The target was a DUF1874 domain-containing protein from Pseudomonadota.

Target sequence: MLYLINSPILTSYGDWQFSGPLTVAEAKSRLSNDFISAIGHQSGAAFLSALLDIEIPVNRIEINMKPGDSALVLRLKSRLPEGKVLTHDEMQQIPYELGWLVRVQ

Starting binder sequence: GGGEELEELSISVEEDEFGDIVLVIVMRMPNDVILIYFLLNSYYPYMTIRELVEYAIEQLEERIEEDPDNERLREALEQLRERADEVIEEFESQ

Modelled complex:
């Protein structure tokens, strides 16, 4: 299963691979139409939606990644600016990284 | 410009990934997403959530004075005023 998350939290003991940073193009190429959002914050969901040009809902769920599951991880590197209108293009200027998390075993 | 039809607007008070209490407004249009973000943490818990939302309204009013032709800020303010009680109730019910 493919998840979208805003923190590289490991859900259980096992063998994991966390790689990146990915470019937006690399992230888009790995995303299928079949993903589950596990982003629990409106700011993170809106930010990732703007980066990837797709609608990403807020979904406050507990996930249990199983062997073979993958996640795209949004990592904001700075606070969002207070009280500013951030458009699609301006969101891409905020420092961020996209990570790729795989549960191997 | 501000001519696109608004498809969805959400307003929430949440704890962000940095641990701060924030008010977040998300406006979705067919070809754009706009995020407005207000940091409230420096006043919580000394102020009620209602007082913090009122503070955010004041901050948005000041921002509009600095950029008076920005229709998206005016839309956000109108919606925040209209929905403030709903947003406060949702946060307090958690």
């Amino acid at each position: 299963m493919l998840y979208l998350i805003n923190s590289p939290i490991l859900t259980s003991y096992g063998d994991w691979q966390f790689s990146g940073p990915l470019t937006v193009a690399e992230a888009k190429s790995r995303l299928s139409n079949d993903f589950i959002s596990a982003i629990g914050h409106q700011s993170g969901a809106a930010f990732l939606s703007a980066l990837l040009d797709i609608e990403i809902p807020v979904n406050r769920i507990e996930i249990n990644m199983k062997p073979g599951d993958s996640a795209l991880v949004l990592r904001l590197k700075s606070r969002l600016p207070e009280g500013k209108v951030l458009t699609h293009d301006e969101m891409q200027q905020i420092p961020y990284e996209l990570g790729w998390l795989v549960r191997v075993q | 410009g501000g001519g696109e039809e608004l498809e969805e607007l959400s307003i929430s008070v949440e704890e962000d990934e940095f641990g701060d209490i924030v008010l977040v407004i998300v406006m979705r249009m067919p070809n754009d997403v706009i995020l407005i973000y207000f940091l409230l943490n420096s006043y919580y818990p000394y102020m009620t959530i209602r007082e913090l939302v009122e503070y955010a309204i004041e901050q948005l009013e000041e921002r509009i004075e600095e950029d008076p032709d920005n229709e998206r800020l005016r839309e956000a303010l109108e919606q925040l005023r209209e929905r403030a009680d709903e947003v406060i109730e949702e946060f307090e019910s958690q």

All structures and binding outcomes here were predicted by computer, and none was measured in the lab.

## Mutant 1: Arg63Glu

The binder edit Arg63Glu was evaluated, and the mutant was predicted to bind more weakly than the starting sequence, which remained the working design. Arg63, in the binder's first helix, had no consistent contact with the target, yet with glutamate there the binder could not be placed reliably. The edit reversed a charge, but the contacts did not explain the loss.

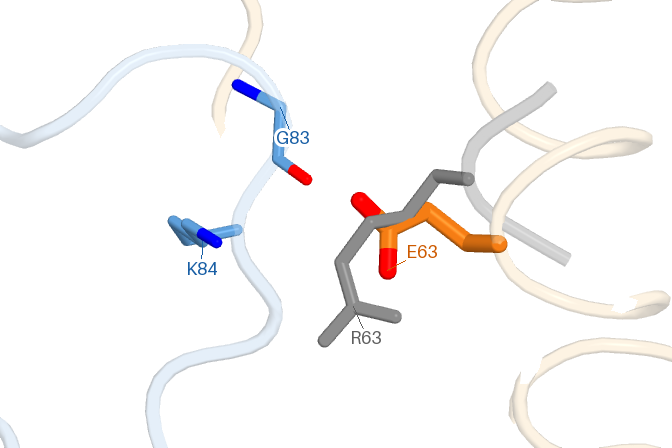
Arg63Glu near target Gly83 and Lys84, with the old side chain in gray, the new one in orange and target residues in blue. The close-ups each come from a single predicted structure, whose polar contacts are dashed; the text follows the consensus of the predictions, so the two can differ.

## Mutant 2: Ser10Thr

For Ser10Thr, the model indicated improved binding. Ser10, in the binder's first strand, had hydrogen-bonded to target Gln42, whereas threonine packed against that residue. Binder Leu39 also gained contact with target Arg79. Threonine's extra methyl group and its preference for strands may both have helped. The edit was kept.

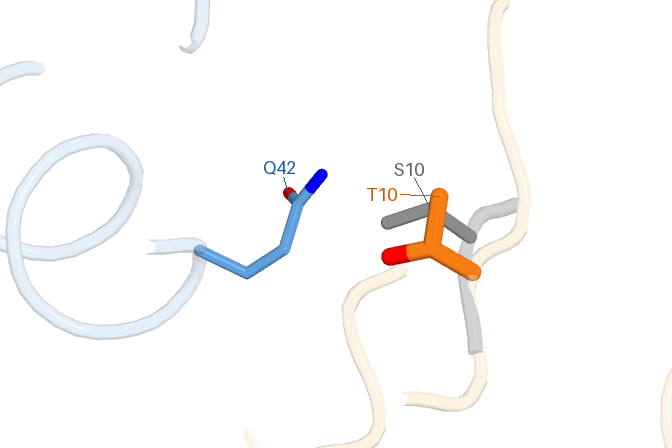
Ser10Thr beside target Gln42.

## Mutant 3: Glu7Tyr

In the Glu7Tyr mutant, the binder's predicted hold on the target was stronger. Glu7, in the first strand, had put a negative charge close to target Glu55. Tyrosine lay against that same glutamate, probably replacing repulsion with useful packing. Tyr7 joined Thr10 in the working design.

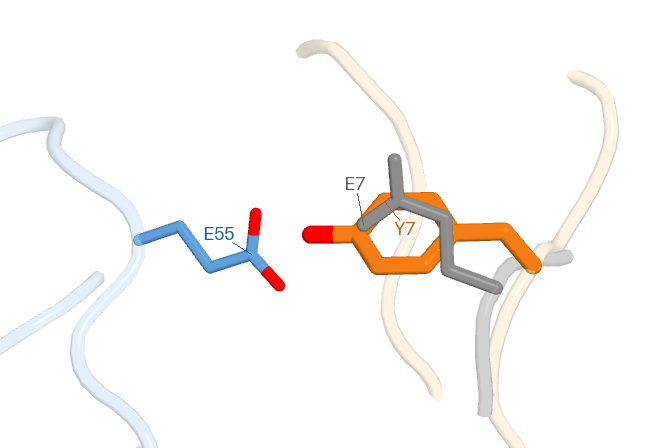
Glu7Tyr beside target Glu55.

## Mutant 4: Leu6Glu

With Leu6Glu, affinity was expected to fall sharply. Neither residue at this binder loop position made lasting contact with the target. Elsewhere, binder Tyr7 came off target Glu55 and binder Val26 came off target Gln42, although binder Tyr43 gained a hydrogen bond to target Glu82. The effect seemed indirect, perhaps through a shift of the adjoining strand. The edit was dropped.

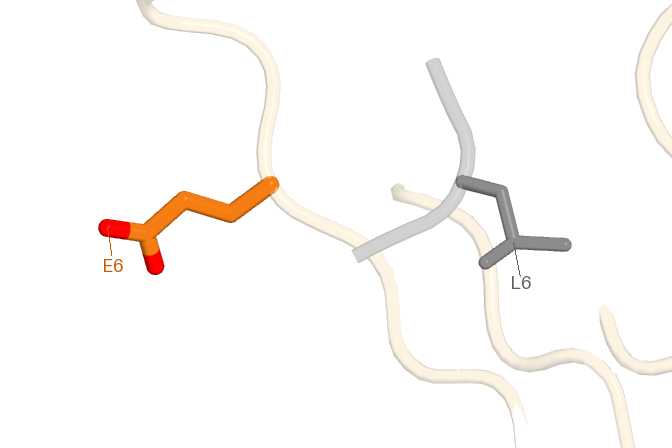
Leu6Glu, with the old binder overlaid on the new pose and no target residue near enough to draw.

## Mutant 5: Ser12Ile

Ser12Ile was evaluated and predicted to bind far more weakly than the working design. Ser12, in the first strand, had only grazed target Gln42, and isoleucine packed against it. However, binder Val26 lost its own contact with Gln42, binder Arg28 lost its hydrogen bond to the backbone of target Ile56, and binder Val33 moved from target Ala46 to Ala50. The bulkier side chain may have displaced its neighbours, and serine was retained.

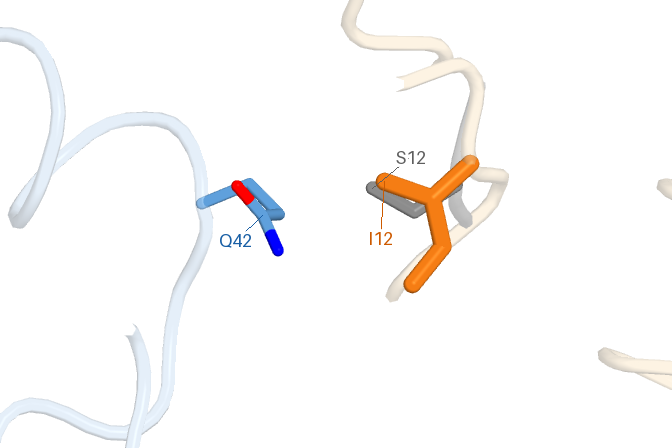
Ser12Ile beside target Gln42.

## Mutant 6: Tyr7Arg, Glu14Gln, Val33Leu, Phe38Asn

For Tyr7Arg, Glu14Gln, Val33Leu and Phe38Asn together, the model indicated severely impaired binding. In the binder's first strand, Tyr7 had rested on target Glu55, and Glu14 had hydrogen-bonded to target Gln42 and Ser43. In its third strand, Val33 had met target Ala46 and Phe38 had covered target Gly83. The mutant gave no dependable bound structure, and no single edit could be blamed. All were discarded.

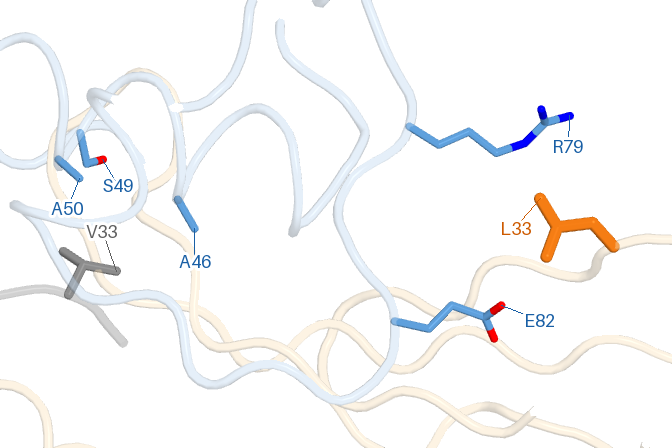
Val33Leu overlaid on the earlier design's pose, with target Ala46, Ser49, Ala50, Arg79 and Glu82.

## Mutant 7: Glu15Asn, Glu17Val, Phe18Ile, Asp32Thr

In the mutant combining Glu15Asn, Glu17Val, Phe18Ile and Asp32Thr, the modelled hold was much weaker. Asn15 preserved the backbone hydrogen bond to target His41, and Val17 still touched target Leu76. The binder's loop residue Phe18 had lain against target Ser78 and Arg79, but isoleucine hardly reached Arg79. Thr32, in the third strand, lost aspartate's hydrogen bond to the backbone of target His88.

These losses plausibly outweighed gains such as a salt bridge from binder Asp16 to target Arg79, though the edits' effects could not be separated here. None was kept.

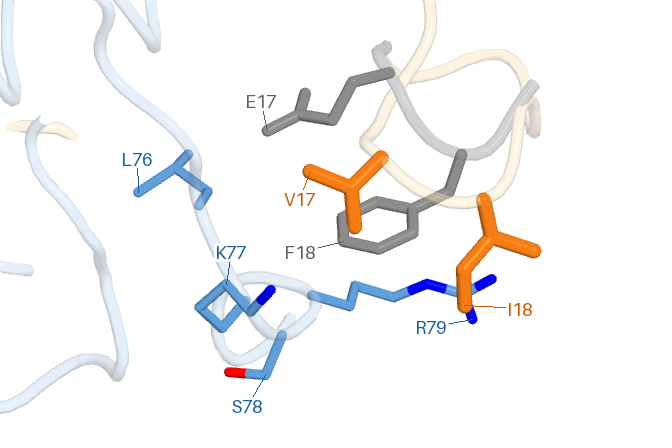
Phe18Ile and Glu17Val with target Leu76, Lys77, Ser78 and Arg79.

## Mutant 8: Tyr7Gly, Phe18Asp, Val24Glu, Leu35Ile

With Tyr7Gly, Phe18Asp, Val24Glu and Leu35Ile, expected affinity dropped steeply. The edits removed the aromatic rings that had met target Glu55, Ser78 and Arg79, and put a charge where the second strand touched target Ser43. They also reshaped binder Leu35, which had nestled among target Ser43, Leu80, Leu86 and Met91. Any of these could have mattered, but the complex was too uncertain to show new contacts. The working design stood.

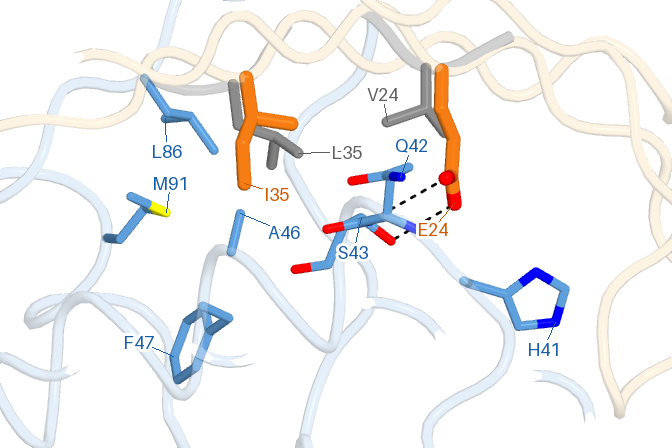
Leu35Ile and Val24Glu with target residues including Gln42, Ser43, Leu86 and Met91.

## Mutant 9: Tyr37Ala

Tyr37Ala was evaluated, and its computed binding was far weaker than the working design's. Tyr37, in the third strand, had packed against target Leu80 and shared a backbone hydrogen bond with target Gly83. Alanine kept the packing but lost the bond. Hydrogen bonds from binder Arg28 to target Ser49 and from binder Asp32 to target His88 also disappeared. Alanine has the same backbone groups as tyrosine, so the binder had probably settled differently in this sequence. The mutant was set aside.

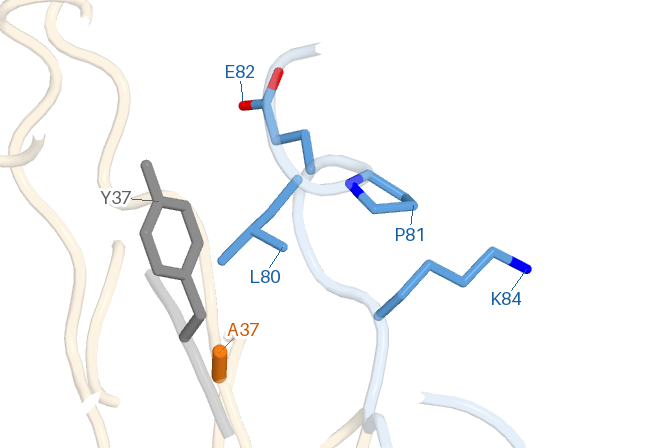
Tyr37Ala with target Leu80, Pro81, Glu82 and Lys84.

## Mutant 10: Tyr37Ala, Leu39Gly, Gln59Val, Val87Arg

For Tyr37Ala combined with Leu39Gly, Gln59Val and Val87Arg, the model indicated improved binding. This time Ala37 retained the backbone bond with target Gly83 as well as the contact with Leu80. Nearby, Gly39 gave up leucine's packing against target Glu82 but kept its backbone hydrogen bond to it. In the binder's helices, Val59 only brushed target Gly83 and Val85, as glutamine had, and position 87 still made no regular contact.

The accompanying edits apparently compensated for Tyr37Ala, but the contacts did not reveal which or how. All four entered the working design.

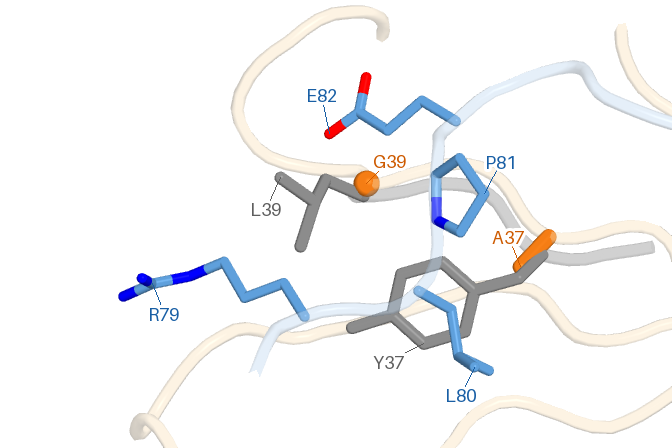
Tyr37Ala and Leu39Gly with target Arg79, Leu80, Pro81 and Glu82.

## Mutant 11: Phe18Asp, Val24Glu, Ile34Val, Met47Val

In the mutant carrying Phe18Asp, Val24Glu, Ile34Val and Met47Val, the predicted hold was much weaker, and no trustworthy arrangement emerged. Binder Phe18 had lain along target Lys77, Ser78 and Arg79, and binder Val24 against target Ser43. The other edited residues had made little or no contact. As in mutant 8, putting acids at these nonpolar packing sites was a likely cause, though neither edit was tested alone. Nothing was carried forward.

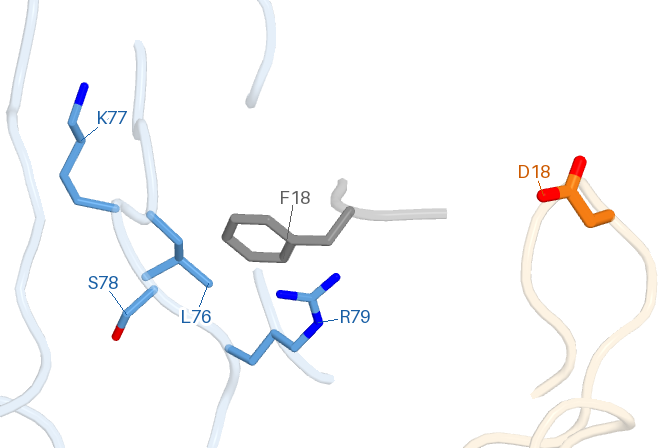
Phe18Asp overlaid on the earlier design's pose, with target Leu76, Lys77, Ser78 and Arg79.

## Mutant 12: Glu14Gln, Asp20Ser, Val26Ala, Arg28Tyr

With Glu14Gln, Asp20Ser, Val26Ala and Arg28Tyr, affinity was expected to decrease greatly. Gln14 still bonded to target Ser43 but let go of Gln42. In the second strand, Ser20 reduced a salt bridge with target Arg79 to a hydrogen bond, and Ala26 no longer reached target Gln42 or Ala46. Tyr28 bonded to target Gln42 in place of Ser49 and Ile56. A new salt bridge from binder Asp16 to target Arg79 was among gains that apparently could not offset such scattered losses. The edits were rejected.

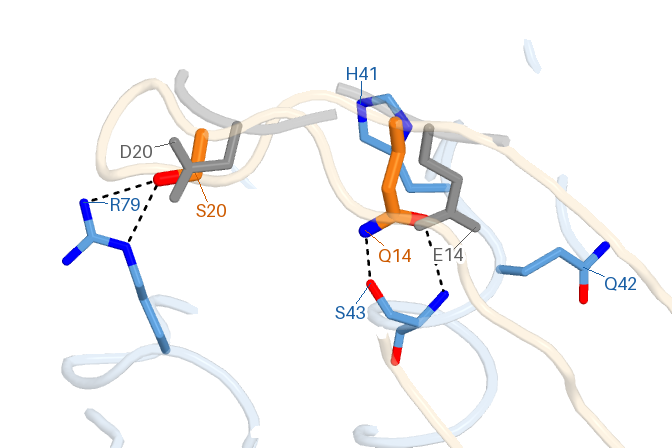
Glu14Gln and Asp20Ser with target His41, Gln42, Ser43 and Arg79.

## Mutant 13: Asp32Ala

Asp32Ala was evaluated and predicted to bind more weakly than the working design. Asp32, in the third strand, had hydrogen-bonded to the backbone of target His88, which alanine merely skimmed. Threonine had lost the same bond in mutant 7, suggesting that the carboxylate helped secure this end of the strand. Aspartate stayed.

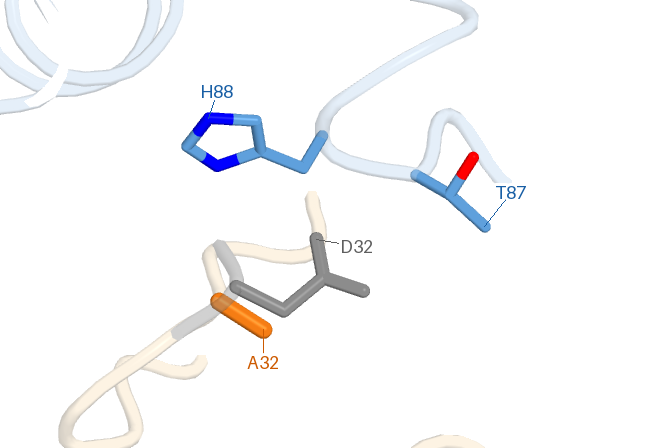
Asp32Ala beside target Thr87 and His88.

## Mutant 14: Arg28Met

For Arg28Met, the model indicated impaired binding. Arg28 had reached from the second strand to hydrogen-bond with target Ser49 and the backbone of Ile56. Methionine formed no lasting contact, probably because it offers length without arginine's hydrogen-bond donors. Binder Tyr43 gained packing against target Glu82, but the edit was not kept.

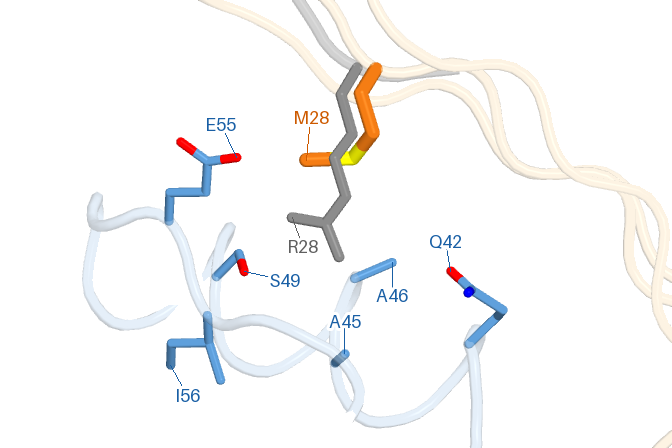
Arg28Met with target residues including Ala46, Ser49, Glu55 and Ile56.

## Mutant 15: Tyr43Thr

In the Tyr43Thr mutant, the computed hold was essentially unchanged. Tyr43, in a binder loop, had scarcely met target Glu82, while threonine packed against it. Binder Ile36 gained contact with target Gly83, and binder Val33 lost contact with target Ala46. These small shifts may have balanced out. The working design kept tyrosine.

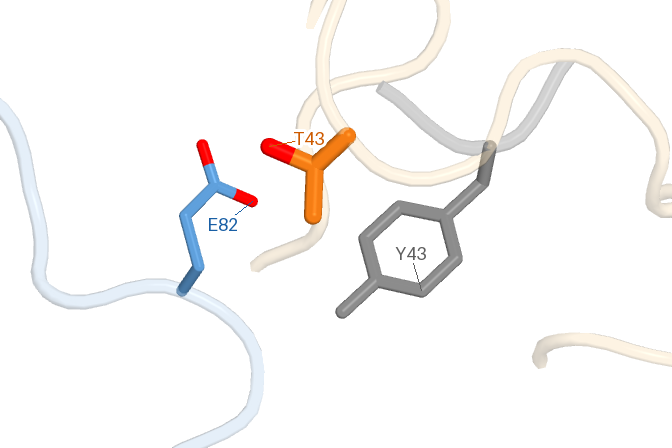
Tyr43Thr beside target Glu82, with the old binder overlaid on the new pose.

## Mutant 16: Ile34Ala

With Ile34Ala, affinity was expected to stay about the same. Both side chains made only glancing contact with target Val85, Leu86, Thr87 and Met91, so bulk at this third-strand position seemed dispensable. Among changes elsewhere, binder Tyr7 gained a hydrogen bond to target Glu55, while binder Glu15 lost its backbone bond to target His41. Isoleucine was retained.

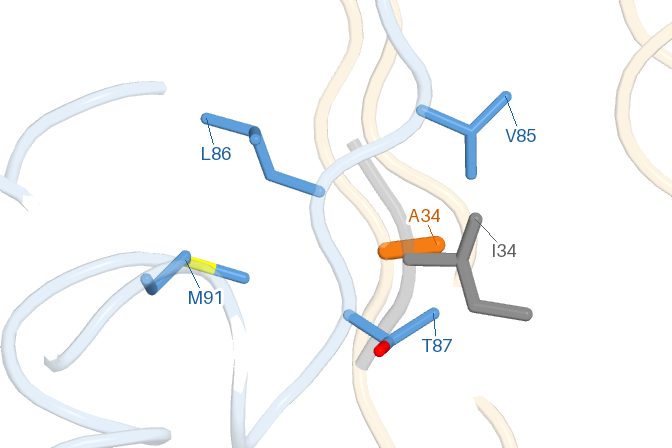
Ile34Ala with target Val85, Leu86, Thr87 and Met91.

## Mutant 17: Glu14Leu

Glu14Leu was evaluated and predicted to bind far more weakly than the working design. Glu14, in the first strand, had packed against target His41 and Gln42, and hydrogen-bonded to the backbone of Gln42 and Ser43 and to the Ser43 side chain. Leucine kept only the packing with Gln42. A carboxylate suits the exposed backbone NH groups at the start of a helix, which could explain why a nonpolar replacement fared poorly. The edit was dropped.

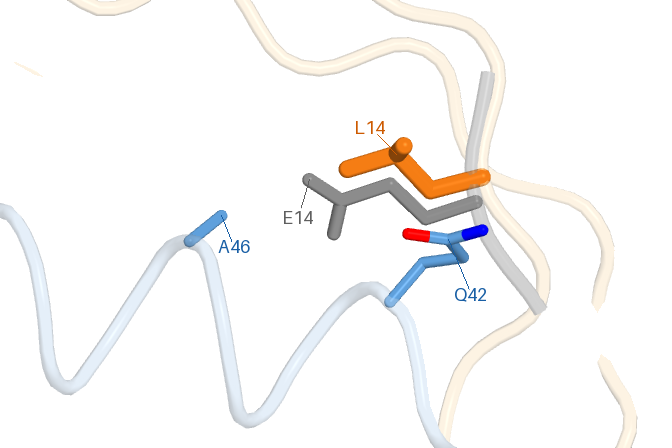
Glu14Leu with target Gln42 and Ala46, the old binder overlaid on the new pose.

## Mutant 18: Glu15Asp

For Glu15Asp, the model indicated severely impaired binding and could not settle on a bound position. Glu15 had bonded to target His41 through its own backbone, so that contact did not explain why the side chain mattered. Aspartate is less suited to strands and might have disturbed the binder's first strand, although the similarly short asparagine had preserved the bond in mutant 7. Glutamate stayed.

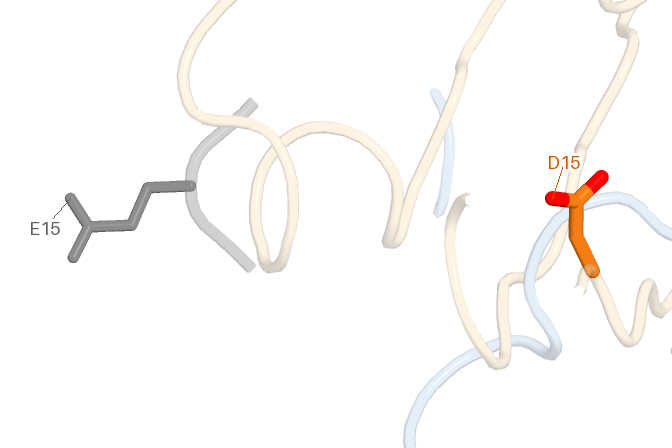
Glu15Asp overlaid on the earlier design's pose, with no target residue near enough to draw.

## The resulting design

Mutant 10 was the best overall, carrying Glu7Tyr, Ser10Thr, Tyr37Ala, Leu39Gly, Gln59Val and Val87Arg. It was predicted to bind far better than the starting design, with a confidently modelled interface.

Final binder sequence: GGGEELYELTISVEEDEFGDIVLVIVMRMPNDVILIAFGLNSYYPYMTIRELVEYAIEVLEERIEEDPDNERLREALEQLRERADERIEEFESQ

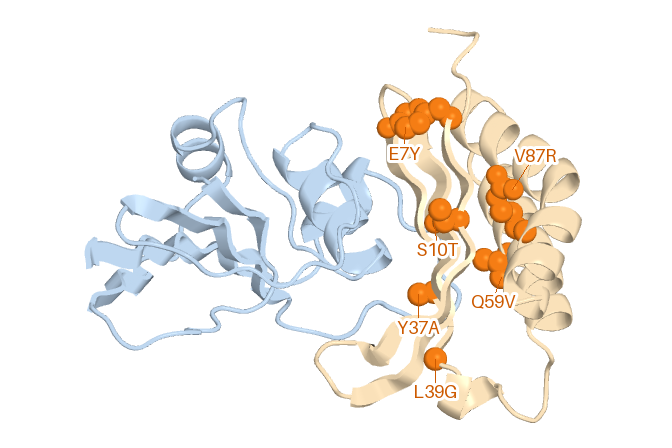
The whole final complex, with the target in pale blue, the binder in pale orange and side chains that differ from the start as orange spheres.

## What the target wanted from a binder

The predictions favored a binder whose third strand paired with the target's backbone, with binder Val33, Leu35 and Ala37 bonding to target His88, Leu86 and Gly83 respectively. Nonpolar side chains along that strand packed against target Ala46, Leu80, Val85 and Met91.

Single edits supported glutamate at binder position 14 for target Gln42 and Ser43, arginine at 28 for target Ser49 and Ile56, and aspartate at 32 for target His88. They also favored tyrosine over an acid at 7, beside target Glu55, and threonine at 10, against target Gln42. Combined edits gave less direct support to an aromatic ring at 18, an acid at 20 facing target Arg79, and valines at 24 and 26.

The predictions disfavored glutamate at binder position 6, isoleucine's bulk at 12 and aspartate at 15. They also disfavored reversing the charge of binder Arg63, which formed a salt bridge with target Glu90 in the final design. Binder positions 34 and 43 tolerated smaller side chains, while alanine at 37 was favored only alongside its accompanying edits.